# Fitting a minibinder to a Streptomyces ester cyclase

The site on this Streptomyces ester cyclase poses a chemical problem: a sheet bearing aliphatic and aromatic side chains lies next to charged groups and exposed backbone. A binder must cover the greasy surface without stranding polar atoms that water would otherwise satisfy.

Target sequence: MISNLTRMRAVDDAWNERDWAAYEGLLAPGLVAYAAGDTAPHGRAEHVARARRFCSRFPENHLVTHPYIAAFGHGDQTCTIARLHGRLSRPLTLPTGAEVRASVQVFDVVLVTVCRWSAGAIAEQYVFMDRASFERALGIRS

Starting minibinder, 91 residues: EDEFEVEISPDSNLKEVLKALKPVYYEVVDNSGSGDSEEAQEIADELEDLLDDEEDEIDEDGDVDFESLAEFLAKYLELFMKLIRIFYRRR

Structure prediction before any mutation:
């Protein structure tokens, strides 16, 4: 019997391998997902597109899932706390016009992901992170 | 899954966990509206008390045993799930 926590680790492993077919395969067709800071949900196709976009902007990112900081599950729900480690190898300009300096070697933020599972796939997902810490690590805040 | 399942890294400590959870608390509270919901405010107050109590404990040493961490996480998850359901309940 595969637990939902084991499945969540498979989702995060797929992210780390950029295996978007495996990633999408663990999302329910009717997925309702909220990105960090969003109050409006997005669906499965947009969820995959956002993941691909993030990894394109930060190609050296890695979710630390072996081990997680902590992971819990009860019934059809899971909560995972994972470190997102990454490195910025060249400057980039954010949609806001802010410039992220390439001299910031490493960002290291913690993501908290809460999921409801249905039939072995994520039906609902909520992601949280400390955006102020993320921005400081990238040198965005003056 | 009928039971509460917890996996905690043996290298994790309470300070690291609290650093992860505080931004979540503030984001949920900020996004639960103007703070007009009495139910949401009561849960947020309980969660704030829980975070403050644990933060006071870690300022001196930074590490606690695995059992204390698991107990804190169980309490936090219970309160957090109540709050998140209020914020997103029209789903």
């Amino acid at each position: 019997m595969i637990s939902n926590l084991t499945r969540m680790r498979a989702v995060d492993d797929a992210w780390n391998e950029r295996d978007w077919a495996a990633y999408e395969g663990l999302l329910a067709p009717g997925l309702v997902a909220y990105a960090a800071g969003d109050t409006a949900p997005h669906g499965r196709a947009e969820h995959v597109a956002r993941a691909r976009r993030f990894c394109s902007r930060f190609p050296e990112n890695h979710l630390v899932t072996h081990p997680y900081i902590a992971a819990f599950g009860h019934g059809d729900q899971t909560c995972t706390i994972a470190r997102l480690h990454g490195r910025l190898s060249r400057p980039l300009t954010l949609p806001t016009g802010a410039e992220v300096r390439a001299s910031v070697q490493v960002f290291d933020v913690v993501l908290v992901t809460v999921c409801r599972w249905s039939a072995g796939a994520i039906a609902e997902q909520y992601v949280f992170m400390d955006r102020a810490s993320f921005e400081r690590a990238l040198g965005i805040r003056s | 899954e009928d039971e509460f399942e917890v996996e905690i890294s043996p290298d994790s400590n309470l300070k690291e966990v609290l650093k992860a959870l505080k931004p979540v608390y503030y984001e949920v509270v900020d996004n639960s509206g103007s703070g007009d919901s009495e139910e949401a405010q009561e849960i947020a107050d309980e969660l704030e008390d829980l975070l403050d109590d644990e933060e006071d404990e870690i300022d001196e040493d930074g590490d606690v045993d695995f059992e204390s961490l698991a107990e804190f996480l169980a309490k936090y998850l219970e309160l957090f799930m109540k709050l998140i359901r209020i914020f997103y309940r029209r789903r």

All structures and binding outcomes here are computed, not measured. Each variant is compared with the parent sequence, the best design up to that point. Swaps are always in the binder, and target residues are identified as such.

## Helix 1 and the pairing strand

Under p.Val17Ile, p.Glu71Asp and p.Arg91Leu, predicted affinity moves upward. Val17 only grazes target Ile69, whereas the longer Ile17 rests against target Ala70. Positions 71 and 91 make no lasting contact, so better hydrophobic filling at 17 is a plausible, unisolated explanation. All three swaps carry forward.

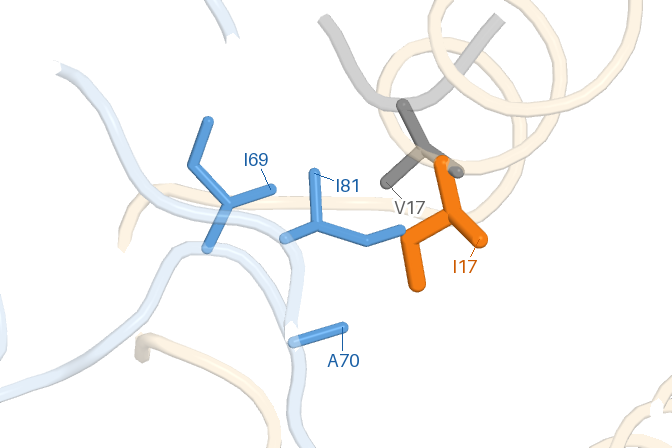
The p.Val17Ile swap, with the old side chain gray, the new one orange, and target Ile69, Ala70 and Ile81 blue. Dashes in these pictures mark polar contacts in a single prediction; the description keeps to bonds found in a majority of the models.

Change: p.Glu7Asp, p.Ala20Gly, p.Glu27Leu and p.Ile84Val. Predicted effect on the binder's hold: much looser. No reliable complex emerges. In the parent, Glu7 forms a salt bridge with target Arg9, Ala20 meets target Ile81, and Ile84 covers target Tyr126 and Phe128. Shortening all three may cost both reach and packing.

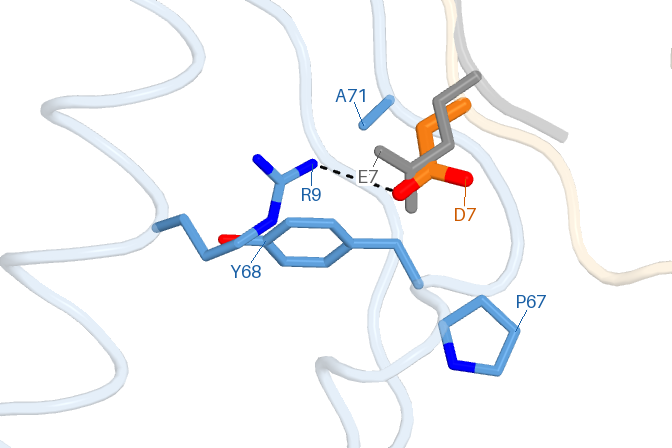
The p.Glu7Asp swap with target Arg9, Pro67, Tyr68 and Ala71.

If p.Glu5Arg, p.Ile8Tyr, p.Leu73Ile and p.Tyr88Phe are applied, binding is expected to drop sharply. The binder's placement becomes uncertain, leaving only the old contacts to read. Glu5 hydrogen-bonds to target Ser3, Leu73 lies against target Phe72, and Tyr88 hydrogen-bonds to the backbone of target Tyr34, which takes a hydroxyl that phenylalanine lacks.

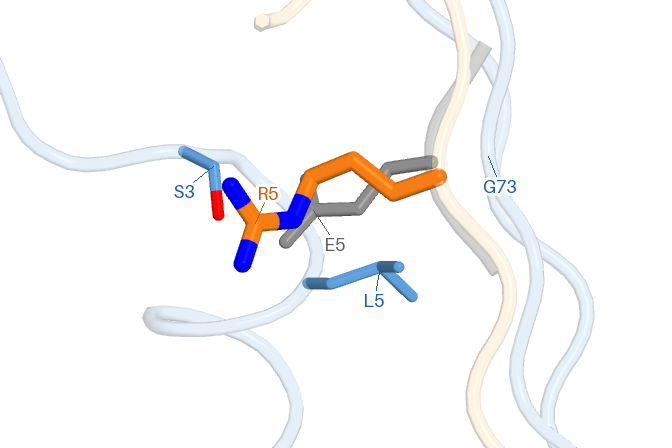
The p.Glu5Arg swap with target Ser3, Leu5 and Gly73.

Swapped into the parent sequence, p.Ser9Ala, p.Glu48Lys and p.Ile84Leu boost predicted binding. Ala9 keeps serine's bonds to target Tyr68 and Ile69, since these run backbone to backbone. Leu84, in helix 3, adds target Val114 to its aromatic partners, which may help, while Lys48 stays off the interface. This becomes the parent.

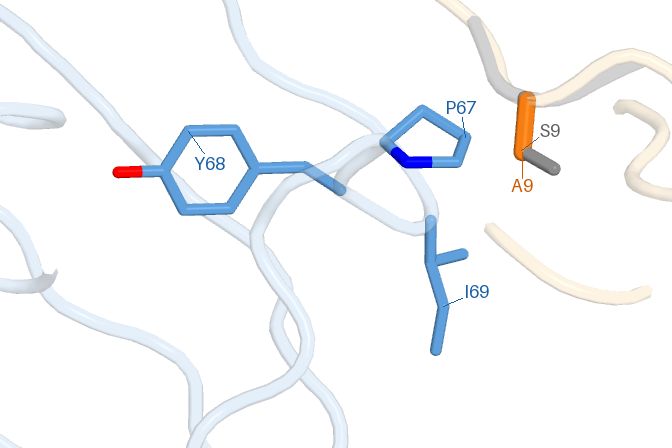
The p.Ser9Ala swap with target Pro67, Tyr68 and Ile69.

In the p.Glu5His, p.Glu16Val and p.Val28Leu variant, the modelled hold is about unchanged. His5 retains only the backbone bond to target Gly73, Val16 gives up the salt bridge to target Arg83, and Leu28 loses target Phe128. Binder Ser12 gains a bond to the backbone of target Ile69, perhaps compensating. The parent stays.

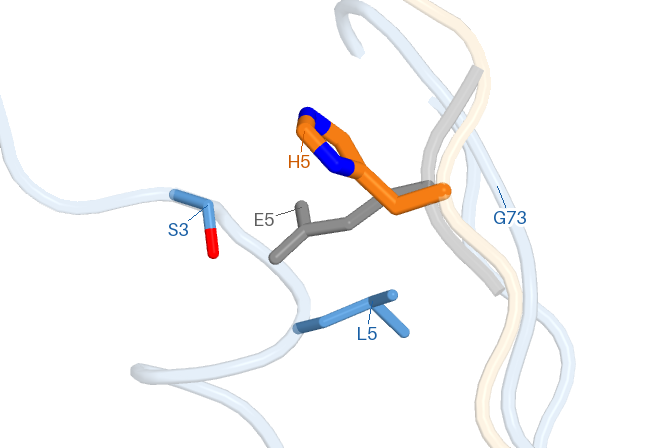
The p.Glu5His swap with target Ser3, Leu5 and Gly73.

Under p.Glu5Asp, p.Glu7Leu and p.Arg89Trp, computed affinity moves downward. Leu7 cannot bridge to target Arg9, and its backbone partner switches from target Ala71 to Gly73, suggesting that the strand has slipped. Trp89 trades a salt bridge with target Glu124 for packing there and a hydrogen bond to target Tyr126.

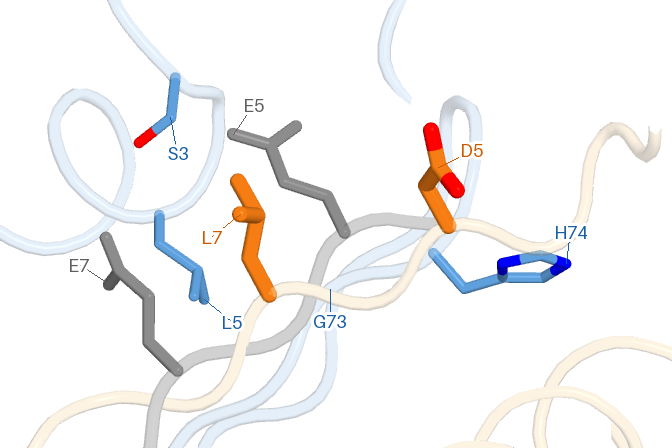
The p.Glu7Leu and p.Glu5Asp swaps with target Ser3, Leu5, Gly73 and His74, the old binder overlaid on the new pose.

## Around target Phe72 and the end of helix 3

Change: p.Phe4Leu and p.Leu73Arg. Predicted effect on the hold: far looser. Phe4 spans target Phe72, Gly73 and His74, but Leu4 reaches only the histidine. Arg73 still meets target Phe72, though it brings charge to a greasy contact. Both swaps plausibly leave that ring less well covered.

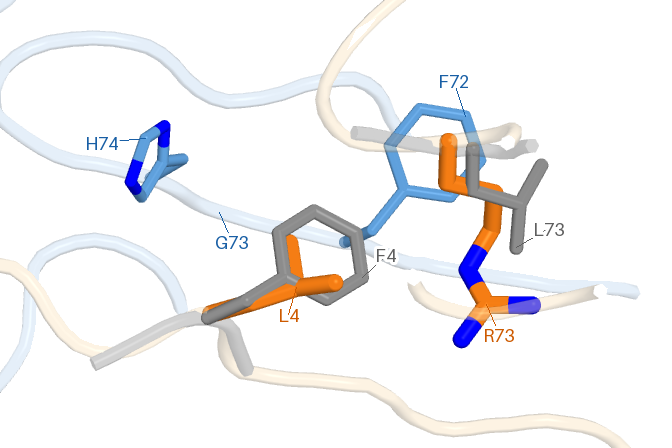
The p.Phe4Leu and p.Leu73Arg swaps with target Phe72, Gly73 and His74.

If p.Pro10Ser, p.Ile17Val, p.Arg89Gln and p.Leu91Gln are applied, predicted binding goes down. Val17 merely brushes target Ala70, and neighboring binder Leu21 loses target Val112. Gln89 replaces the salt bridge with hydrogen bonds to target Glu124 and Tyr126. Ser10 and Gln91 make no lasting contact.

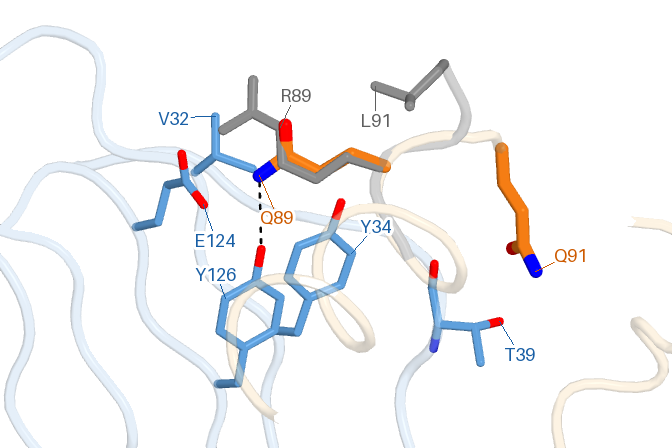
The p.Arg89Gln and p.Leu91Gln swaps with target Val32, Tyr34, Thr39, Glu124 and Tyr126.

Introduced together, p.Asp2Glu, p.Ile17Val and p.Arg89Thr impair modelled binding. Glu2 gains contact with target His74, but short Thr89 loses the salt bridge and scarcely reaches target Tyr34 and Tyr126. Val17 again accompanies looser helix 1 packing, which supports a role for isoleucine's extra carbon, although position 89 changes both times.

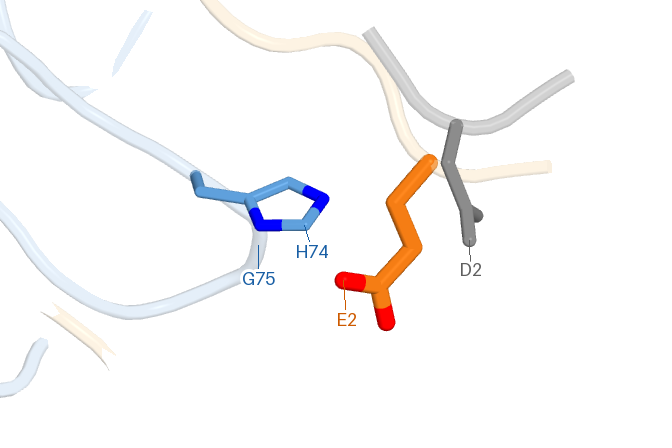
The p.Asp2Glu swap with target His74 and Gly75.

In the p.Glu16Leu and p.Arg89Leu variant, the predicted hold is stronger. Salt bridges to target Arg83 and Glu124 disappear. Leu16 keeps contact with target Ile69, while Leu89 lies against target Tyr34 and Glu124. Exposed ion pairs compete with water and often contribute little, so nonpolar cover may be worth more here. Both swaps carry forward.

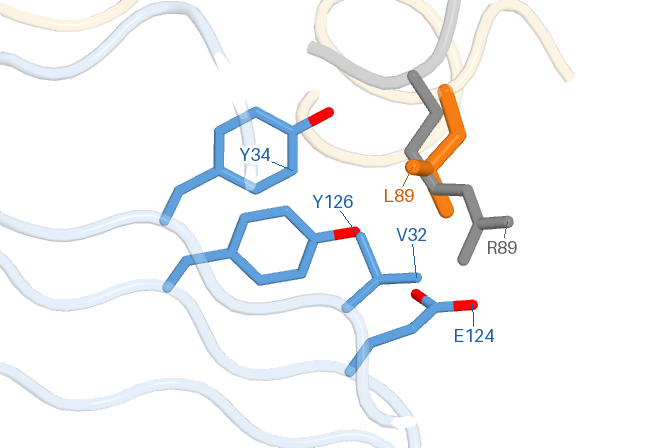
The p.Arg89Leu swap with target Val32, Tyr34, Glu124 and Tyr126.

## The helices and the central sheet

Under p.Tyr26Asn and p.Asn31Arg, predicted affinity falls steeply. Neither helix 1 position holds a target contact before or after, so direct contacts do not explain this. Losses elsewhere, including binder Tyr76 against target Phe72, could reflect a disturbed binder fold.

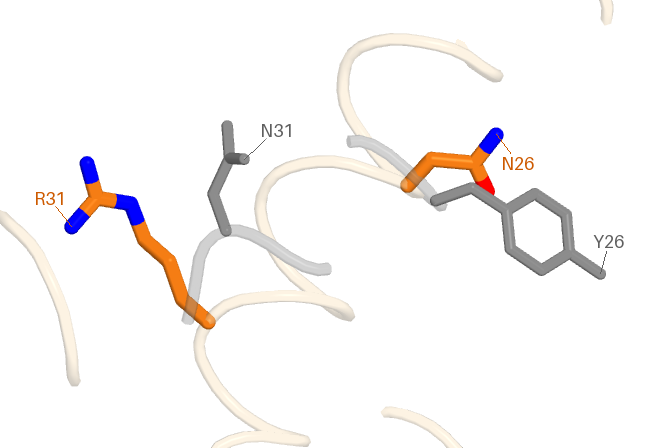
The p.Asn31Arg and p.Tyr26Asn swaps, the old binder overlaid on the new pose, with no target residue close enough to draw.

Change: p.Leu21Asn, p.Leu77Tyr and p.Tyr88Phe. Expected effect on the hold: much looser. The binder finds no dependable position. Asn21 puts an amide where leucine covers target Ile81 and Val112. Tyr77 may crowd the space beside target Phe72, Gly73 and Gln77, and position 88 again loses its hydroxyl.

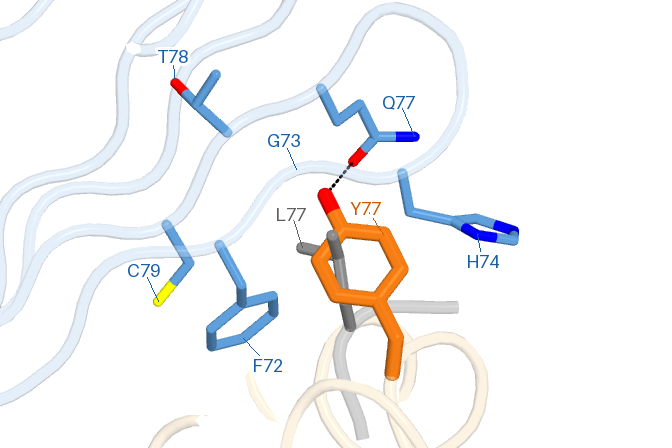
The p.Leu77Tyr swap with target Phe72, Gly73, His74, Gln77, Thr78 and Cys79.

If p.Glu27Met, p.Phe80Leu and p.Leu89Thr are applied, computed binding stays roughly flat. Met27 gains contact with target Phe128 as Leu80 loses it, so one may offset the other. Thr89 only skims target Tyr34, Glu124 and Tyr126. The parent stays.

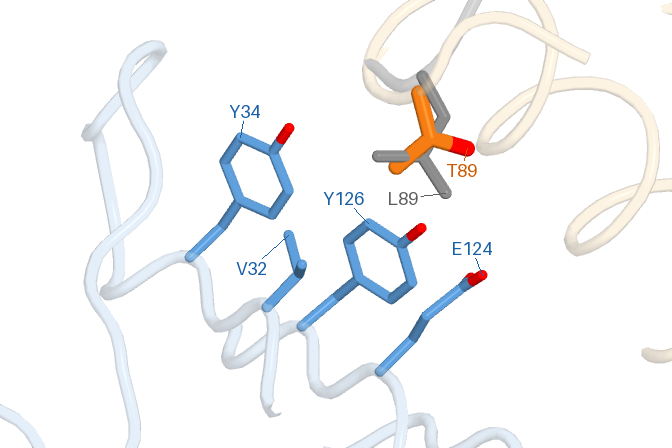
The p.Leu89Thr swap with target Val32, Tyr34, Glu124 and Tyr126.

Swapped into the parent sequence, p.Glu1Ser, p.Ile8Val, p.Ser68Glu and p.Leu84Ile boost predicted binding. The swapped residues' contacts do not show why: Val8 loosens from target Ala70, Ile84 gives up target Val114, and positions 1 and 68 stay clear. Elsewhere, binder Glu27 and Asn31 settle against target Phe128 and Thr39, respectively. This becomes the parent.

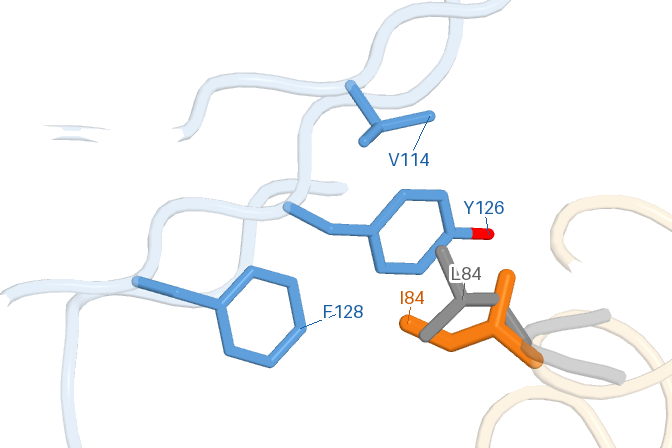
The p.Leu84Ile swap with target Val114, Tyr126 and Phe128.

In the p.Ile17Leu, p.Glu27Gln and p.Leu77Met variant, the modelled hold is far weaker. Leu17 moves from target Ala70 to Ile69, and Gln27 exchanges a bond to the backbone of target Gly37 for one to target Met129. Flexible Met77 spreads toward target Ala70, Ala71, Cys79 and Ile81. Its wider reach may signal a displaced binder rather than a better fit.

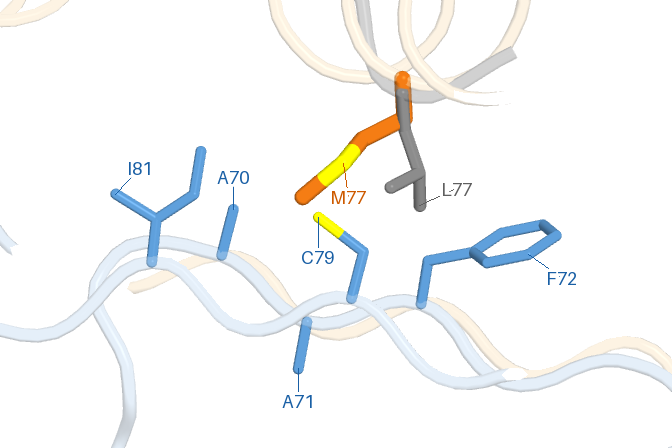
The p.Leu77Met swap with target Ala70, Ala71, Phe72, Cys79 and Ile81, the old binder overlaid on the new pose.

Under p.Ile17Tyr, p.Val24Trp and p.Leu77Val, predicted affinity plunges. No trustworthy arrangement results. Large rings replace compact side chains facing target Ala70 (position 17) and target Val112 and Phe128 (position 24), probably crowding the sheet. Val77 may meanwhile leave a gap beside target Phe72.

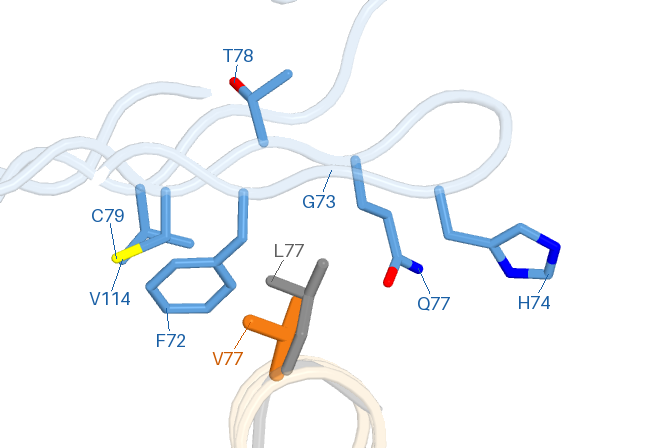
The p.Leu77Val swap with target Phe72, Gly73, His74, Gln77, Cys79 and Val114, the variant overlaid on the earlier design's pose.

Change: p.Ala20Val, p.Leu73Pro and p.Ile84Val. Predicted effect on the hold: much looser. Val20 adds contact with target Val110, but Val84 loses target Phe128, as does binder Phe4 its grip on target Phe72. Pro73 still touches Phe72 on the target, yet lacks a backbone NH and may distort helix 3.

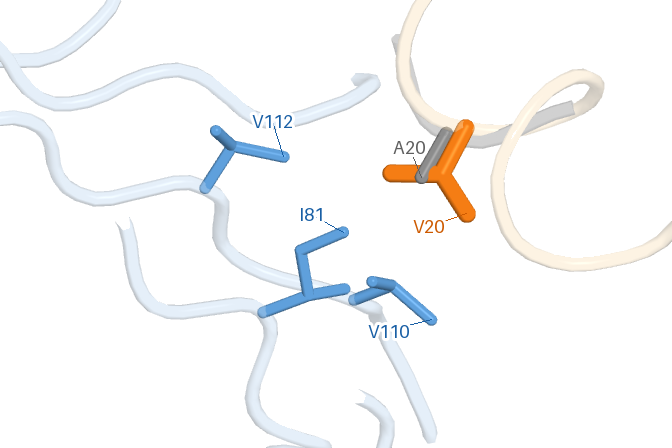
The p.Ala20Val swap with target Ile81, Val110 and Val112.

If p.Leu14Gln and p.Glu38Lys are applied, binding is expected to stay about level. Neither position, in helices 1 and 2 respectively, engages the target before or after. The parent stays.

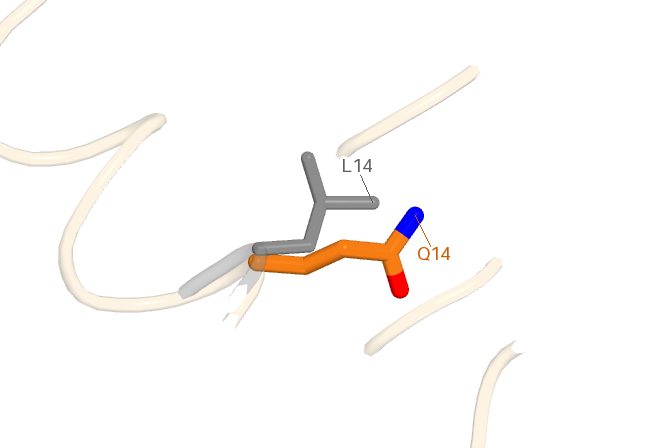
The p.Leu14Gln swap, with no target residue close enough to draw.

## The whole interface

The best design is the parent established by p.Glu1Ser, p.Ile8Val, p.Ser68Glu and p.Leu84Ile. It is predicted to bind far better than the start, with a confidently modelled interface.

Final sequence: SDEFEVEVAPDSNLKLILKALKPVYYEVVDNSGSGDSEEAQEIADELKDLLDDEEDEIDEDGDVDFEELADFLAKYLELFMKLIRIFYLRL

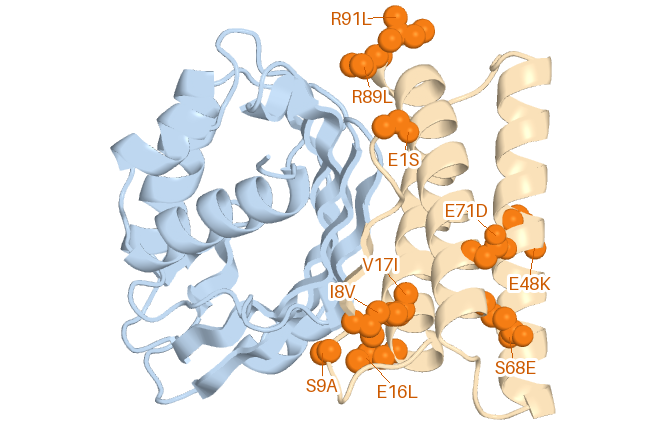
The final complex, with the target pale blue, the binder pale orange, and side chains that differ from the start as orange spheres.

Because swaps come in groups, preferences at single positions remain inferences. The predictions favor a binder strand paired with target Ala71 and Gly73, with Glu7 reaching target Arg9. Around target Phe72 they favor binder Phe4, Leu73 and Leu77: every variant replacing one of these fares far worse.

Across the sheet, they favor closely fitted nonpolar side chains: binder Ile17 at target Ala70, Ala20 and Leu21 at target Ile81, Val24 at target Val112, and isoleucine or leucine at 84 over target Tyr126 and Phe128. Binder Tyr88 supplies a ring and a hydroxyl for target Tyr34, and leucines at 16 and 89 together are preferred to the original salt bridges.

The predictions argue against large rings at binder positions 17, 24 and 77, valine at 84, polar groups on the greasy patches, and proline within helix 3. Even positions without target contacts deserve care, since they may support the fold that presents these side chains.